Q: A phenylalanine in a loop, right beside a tyrosine, marks this site on a DUF4158 domain-containing protein from the Bacillus cereus group.

The target sequence is: MVSMQETAYPRLKSCPNYKELEKLFSPTSSEISWVKQKARNPFSQLGLLTMLKTFQCLNYFLPIRDTSSVIIEHIARKAKLDSPDQAEWDSYHRSGTGIRQIAMIREYRQAKIFNNQTHQIM

The starting minibinder is: MSEEERKELIEDILFKREVQNELLDLFLDEVESGELSPEAFWDERDIVSEIFKKYPAKEAIKRHLERLKKRKSKVTSKVYKIAKEKFGEDL

Predicted starting complex, target first:
């Protein structure tokens, strides 16, 4: 899914195939539970989950408006979430919600790194 | 290109990504302080990303600093600190 070309910059494909979607963009049950704990409504849950999965691939936050609808729809399907309409996405991007969710994802990743280190020590 | 040249290119790109992730914290600070709106956050982040793609990392940070100084951002001193840590010298 991530392509390394002459510039070596990781990028998302505009149209990933089925294997790439399953391998890279299928949220785990733990990730689904986490977003349901952290966001109140399905649209915010989908935004948070989508940014989490794309950041895991790119190590770079991609706004939802720049994320392929194929990826968003796959994540929504796996998490059993309805996709919001464009007006709801526009509102999400103009609000502070997406910015606060970036901070949540950074915290989530830090906690996961710490747990891995503690597990190896134990 | 030679093996050494290829390795240097890859290391440069990874380094640029690392720097941009550290700068992300400062973009978040600007939104929290009210210096950037949420919409402007994405626009500024995208502009800086394009600068990092186009220029070497040291030049990219200099250009980011110029933009921060023009808007008198409170995070400018923190970016100088990141630059000194990454390059071992003042910009």
């Amino acid at each position: 899914m991530v392509s390394m070309q002459e510039t070596a910059y990781p990028r998302l494909k505009s149209c990933p195939n089925y294997k790439e979607l399953e391998k890279l963009f299928s949220p785990t049950s733990s990730e689904i539970s986490w977003v349901k704990q952290k966001a109140r409504n399905p649209f915010s849950q989908l935004g948070l989950l989508t940014m989490l999965k794309t950041f895991q691939c790119l190590n770079y936050f991609l706004p939802i408006r720049d994320t392929s609808s194929v990826i968003i729809e796959h994540i929504a399907r796996k998490a059993k979430l309805d996709s919001p309409d464009q007006a709801e996405w526009d509102s999400y991007h103009r609000s502070g919600t997406g910015i606060r969710q970036i901070a949540m994802i950074r915290e989530y990743r830090q906690a996961k790194i710490f747990n891995n280190q503690t597990h190896q020590i134990m | 290109m030679s093996e050494e040249e290829r390795k240097e290119l890859i290391e440069d790109i990874l380094f640029k990504r690392e720097v941009q992730n550290e700068l992300l914290d400062l973009f978040l600070d600007e939104v929290e302080s009210g210096e950037l709106s949420p919409e402007a956050f994405w626009d500024e982040r995208d502009i800086v990303s394009e600068i990092f793609k186009k220029y070497p990392a040291k030049e990219a940070i200099k250009r980011h600093l110029e933009r921060l100084k023009k808007r008198k951002s409170k995070v400018t001193s923190k970016v100088y600190k990141i630059a000194k840590e990454k390059f071992g010298e003042d910009l």

How do they fit together?

A: All the structures and binding effects here are computed, and none is measured. That phenylalanine is the target's F61. The binder's first helix runs past target Y9, the loop from N59 to F61, and a helix bearing I99, I102 and R106. Its second helix meets target Y60, I99, I102 and the loop around R94.

Q: Compare the P38L mutant with the starting design: which is predicted to bind more tightly?

A: The starting design, which remains the running best. Binder P38, at the start of the second helix, rests against target S95 and G96. The leucine mutant has no reliable pose, so its contacts cannot explain the loss.

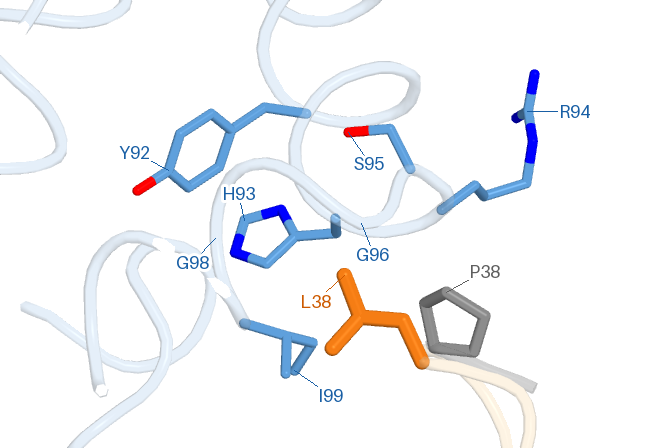
P38L laid onto the earlier pose near target S95, G96 and I99, with the old side chain gray, the new one orange and target residues blue. Each close-up shows one of several predicted models, with close polar atoms joined by dashes; the text counts only contacts that most of the models share.

Q: Before I put R17E on the order sheet, does it hurt binding?

A: Yes, predicted binding suffers badly. Binder R17, in the first helix, lies against target Y9, P10, N59 and Y60 and hydrogen-bonds to the backbone of L58. The mutant cannot be placed with confidence. Glutamate is shorter and cannot donate that bond, which probably contributes.

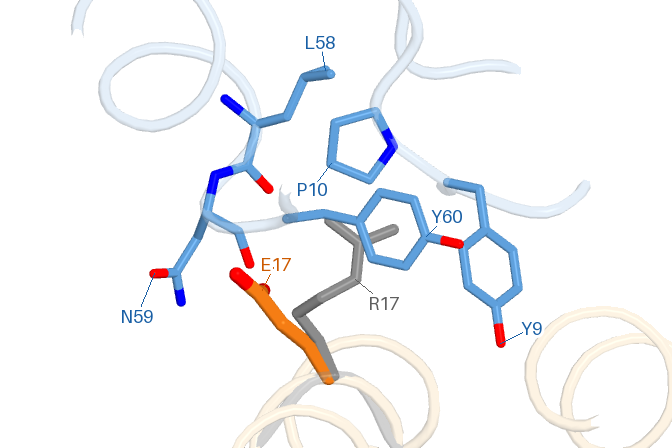
R17E laid onto the earlier pose, with target Y9, P10, L58, N59 and Y60.

Q: Does L24I strengthen or weaken the complex?

A: It strengthens the modelled complex and joins the running best. In the first helix, leucine touches target F61, I102 and R106, while isoleucine keeps only F61. The pose shifts: binder V31 and P38 lose packing, but binder W42 settles against target R94 and hydrogen-bonds to the backbone of R94 and S95. The benefit may come from that repositioning.

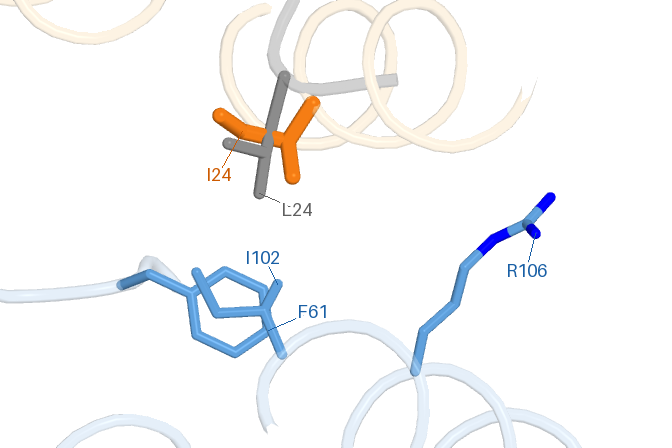
L24I beside target F61, I102 and R106.

Q: Does N21Q leave binding better or worse than in the running best?

A: Far worse, by prediction. Binder N21, midway along the first helix, touches target F55 and hydrogen-bonds to the backbone of N59. Glutamine yields no dependable pose. It keeps the amide but adds a carbon, suggesting that reach matters here.

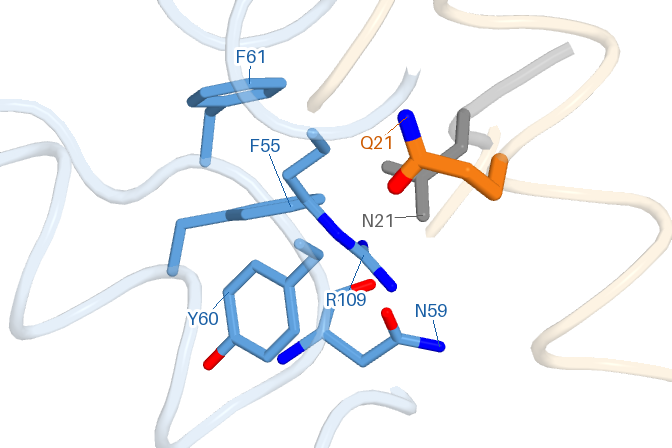
N21Q near target F55, N59 and F61.

Q: Would you expect N21E to loosen the binder's hold?

A: Yes, the predicted hold loosens greatly, and the pose is uncertain. Glutamate is longer than asparagine and replaces its neutral amide with a charge, plausibly a poor match for target F55 and the N59 backbone.

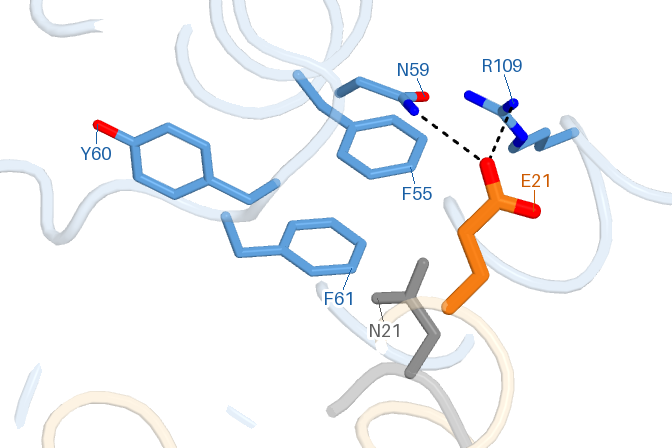
N21E near target F55, N59 and R109.

Q: Could I10L cost the binder some of its grip?

A: Yes, much of its predicted grip. Both side chains touch target Y9 from the first helix, but the pose moves. Binder R17 trades packing against target L58 for Y9, and binder W42 gains target P63 and H93 while losing its packing and hydrogen bond with R94. Even an isomer can apparently unsettle distant contacts.

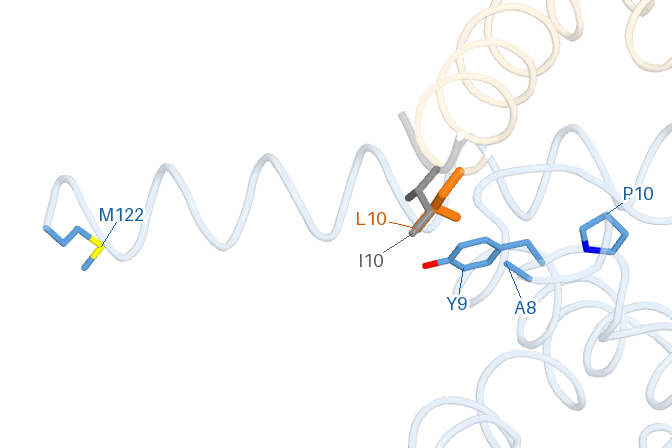
I10L beside target A8, Y9 and P10.

Q: Between L28Y and the running best, which binds more tightly?

A: The running best, by a wide predicted margin. Binder L28, in the first helix, fits against target I102 and A103. Tyrosine gives no trustworthy pose, and its ring may be too bulky for this spot on the target helix.

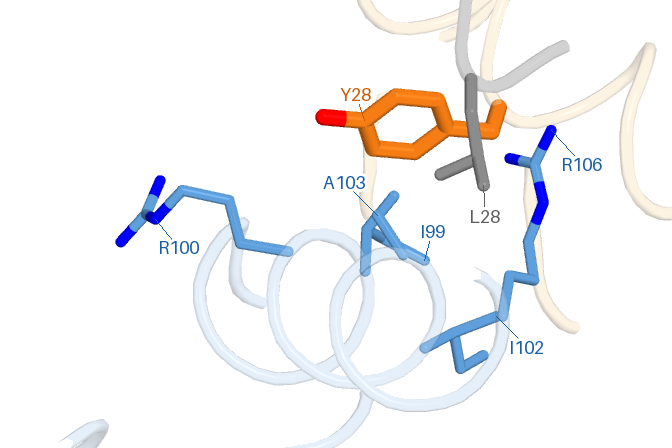
L28Y facing target I102, A103 and R106.

Q: If I order F41H, should I expect binding to suffer?

A: Yes, the prediction is a severe loss. Binder F41, in the second helix, covers target I99 and I102. The mutant's placement is unresolved, but a smaller, polar histidine would likely make a poor cover for those hydrophobic side chains.

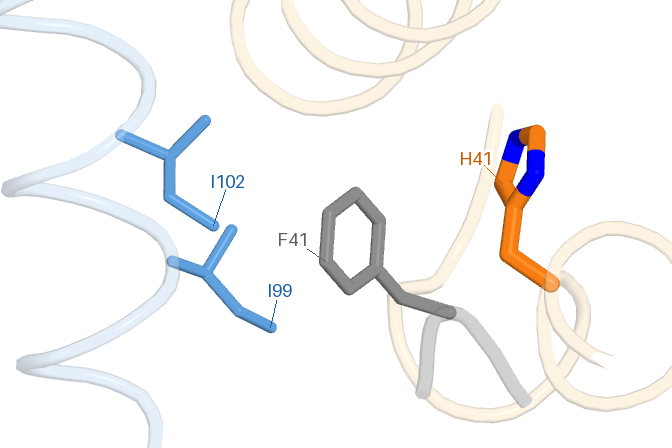
F41H laid onto the earlier pose, with target I99 and I102.

Q: Is the complex stronger or weaker with P38D?

A: Stronger, as modelled, so P38D is carried forward with L24I. In the running best, proline only grazes target I99, whereas aspartate sits against it. A negative charge also tends to suit the start of a helix, which may help here.

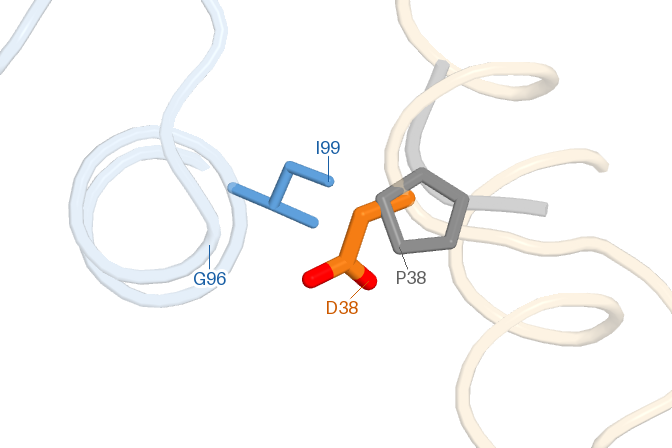
P38D beside target G96 and I99.

Q: Tell me whether L9A makes binding better or worse.

A: Neither; predicted binding is about equal, and L9 stays. Alanine gives up this first-helix leucine's contact with target M4, while binder R17 gains packing against target P10 and a hydrogen bond to the Y9 backbone. The M4 contact seems dispensable, or its loss is offset.

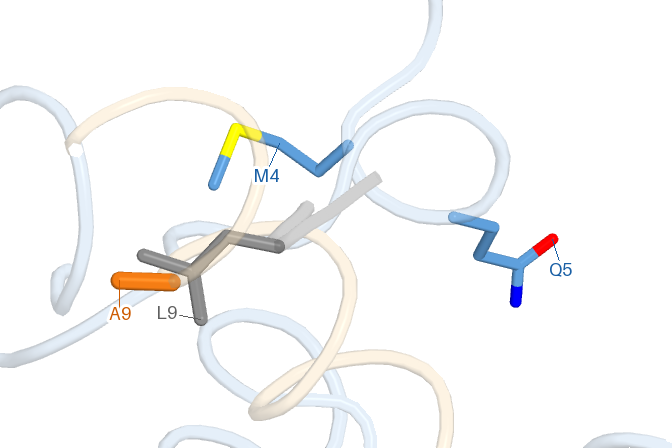
L9A near target M4 and Q5.

Q: Would N21F loosen the hold on the target?

A: Yes, the computed hold is far looser. Phenylalanine keeps target F55 and reaches F61 and R109, but loses the hydrogen bond to the N59 backbone. The pose shifts, bringing binder Q20 against target Y60 and binder I24 against target F61. Extra packing apparently cannot replace asparagine's compact polar fit.

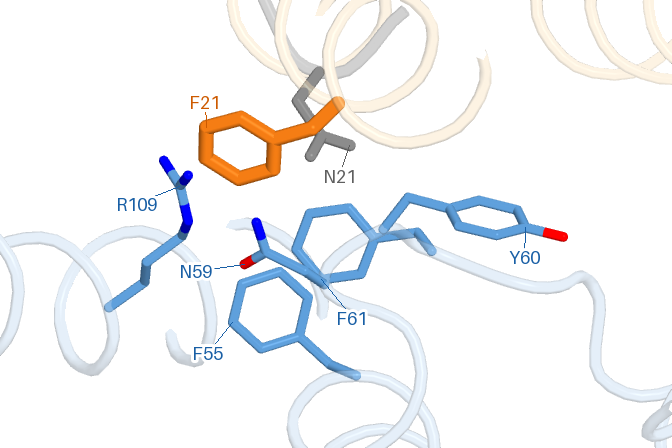
N21F among target F55, N59, F61 and R109.

Q: Might D25F cost some grip?

A: No, the predicted grip tightens, and D25F enters the running best. The first-helix aspartate forms a salt bridge with target R106. Phenylalanine gives that up but still lies against R106 and also meets target F61, while binder N21 gains a further hydrogen bond to target N59. Nonpolar contact seems to be worth more here than the charge pair.

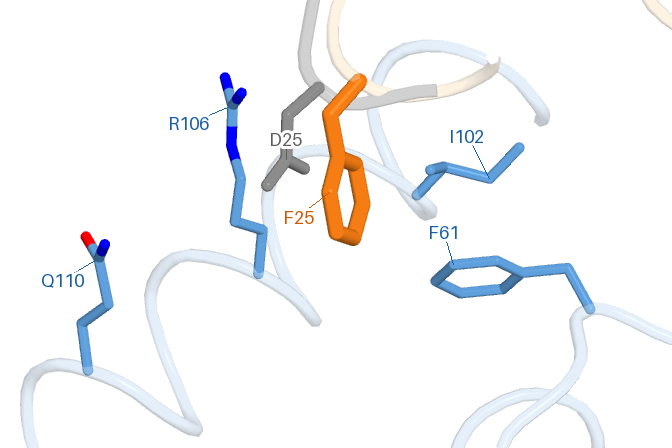
D25F beside target F61, I102 and R106.

Q: Which binds more tightly, the R6N mutant or the running best?

A: Neither; they are predicted to be equivalent, so R6 stays. At this position early in the binder's first helix, neither arginine nor asparagine makes lasting contact with the target.

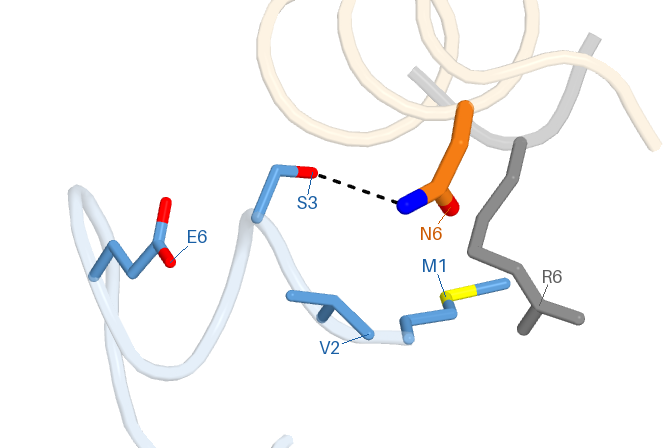
R6N near target M1, V2, S3 and E6.

Q: Before E32A goes on an order, does it hurt binding?

A: No, it is predicted to be essentially neutral, and the running best keeps E32. Alanine removes a salt bridge from the binder's first helix to target R106 and puts nothing in its place. That pair seems to add little, as is common when water competes for the charges.

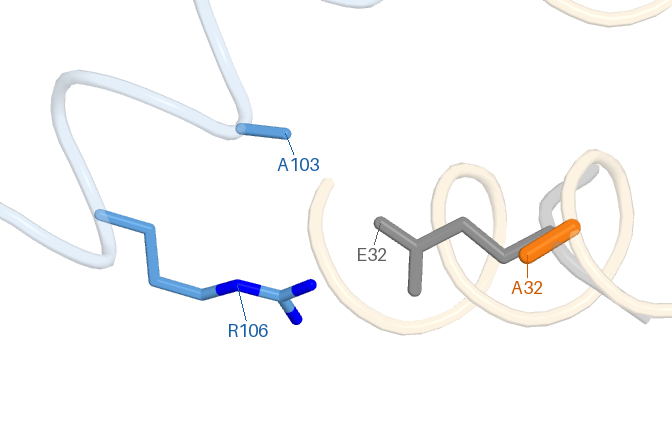
E32A near target A103 and R106.

Q: Does F25I strengthen the complex or weaken it?

A: It greatly weakens the predicted complex. Isoleucine still touches target F61 and R106, and nearby binder residues gain packing against target Y60 and F61, but binder N21 loses its added hydrogen bond to target N59. A flat ring may fit here in a way that a branched side chain cannot.

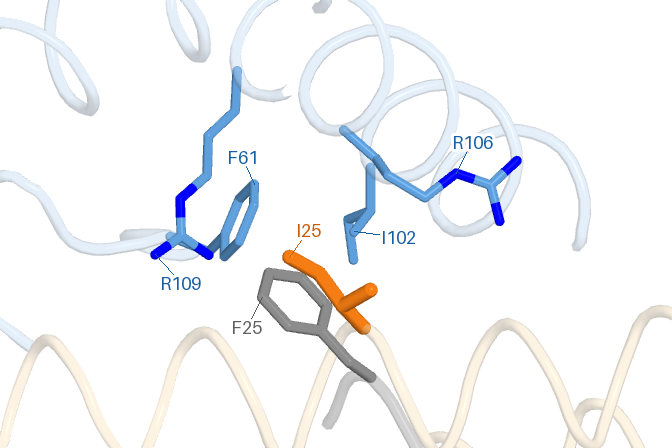
F25I beside target F61, I102 and R106.

Q: Is binding better or worse with W42E?

A: Much worse, in the prediction. From the second helix, binder W42 lies against target R94, G98, I99 and I102 and hydrogen-bonds to the backbone of R94 and S95. Glutamate merely brushes I99. Binder E39 and D43 also lose their links to target R94, and binder R17 its packing against target L58. A new bond from binder R45 to the target's F61 backbone evidently cannot compensate.

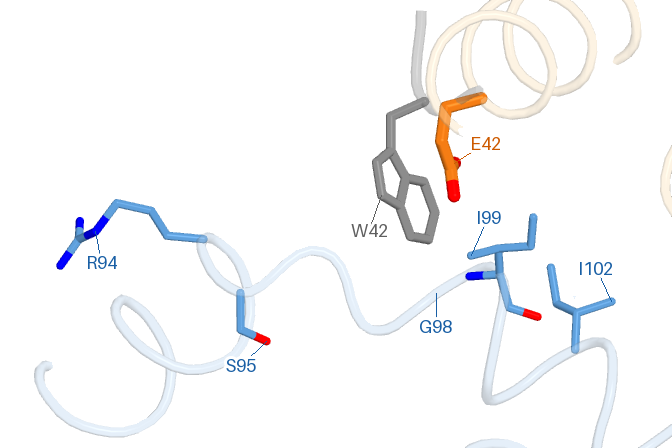
W42E among target R94, S95, G98, I99 and I102.

Q: Do you expect L28W to loosen the hold?

A: Yes, the modelled hold loosens sharply. Binder L28 now touches target A103 and R106, and tryptophan exchanges R106 for I99. Binder R17 loses packing against target L58, and binder N21 loses a hydrogen bond to target N59. As with tyrosine, a large ring probably disturbs the seating of the first helix.

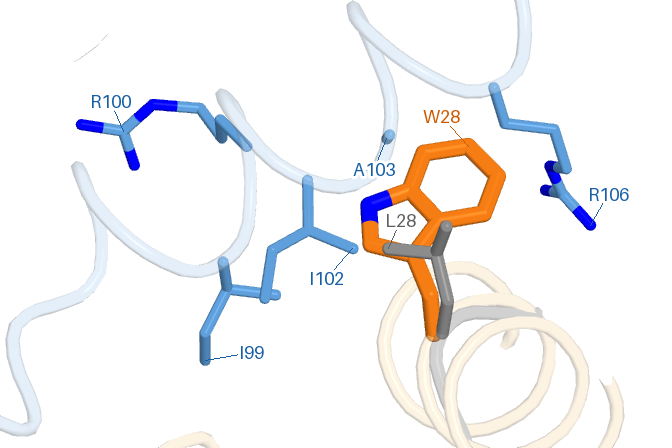
L28W facing target I99, A103 and R106.

Q: Could D38E take away some grip?

A: No, the predicted grip stays about as before, and D38 is kept. Glutamate preserves the contact with target I99 and adds a salt bridge to target R100, with no evident benefit. Either acid seems to suit this position.

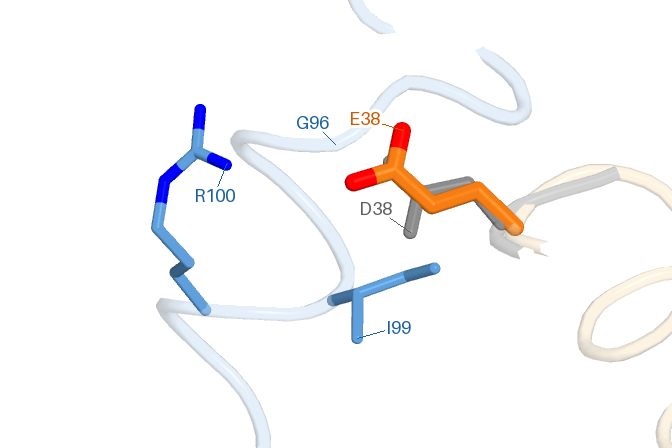
D38E beside target G96, I99 and R100.

Q: Which design is best overall?

A: The one carrying L24I, D25F and P38D. It is predicted to bind far better than the start, with a confidently modelled interface.

Its sequence is: MSEEERKELIEDILFKREVQNELIFLFLDEVESGELSDEAFWDERDIVSEIFKKYPAKEAIKRHLERLKKRKSKVTSKVYKIAKEKFGEDL

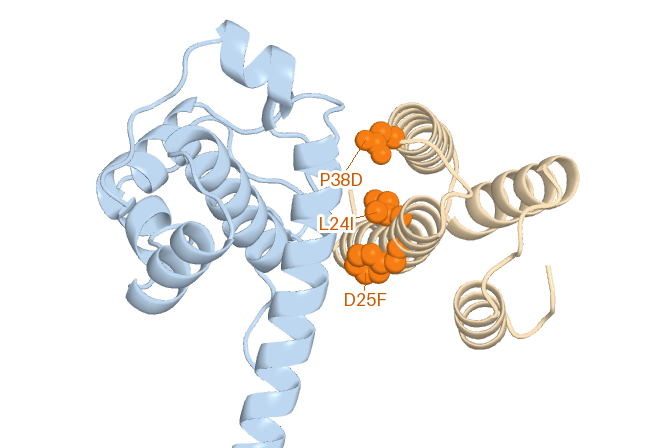
The final complex, with the target pale blue, the binder pale orange and the side chains changed by L24I, D25F and P38D as orange spheres.

Q: What does this target want from a binder?

A: The predictions favor well-fitted hydrogen bonds to its backbone alongside shaped hydrophobic packing. On the binder's first helix, that means arginine at 17 for the backbone of target Y9, P10 and L58, asparagine at 21 for target N59, phenylalanine at 25 against target F61 and R106, and leucine at 28 against target A103. Isoleucine is preferred over leucine at binder positions 10 and 24, perhaps because it sets the pose.

On the second helix, they favor an acid at 38, phenylalanine at 41 over target I99 and I102, and tryptophan at 42 spanning that patch and the target's R94 loop. Binder positions 6, 9 and 32 each tolerate the smaller residue tried, and an extra salt bridge need not improve predicted binding.

In the binder, the predictions argue against glutamate at 17 or 42, longer side chains at 21, isoleucine at 25, bulky rings at 28, leucine at 38 and histidine at 41.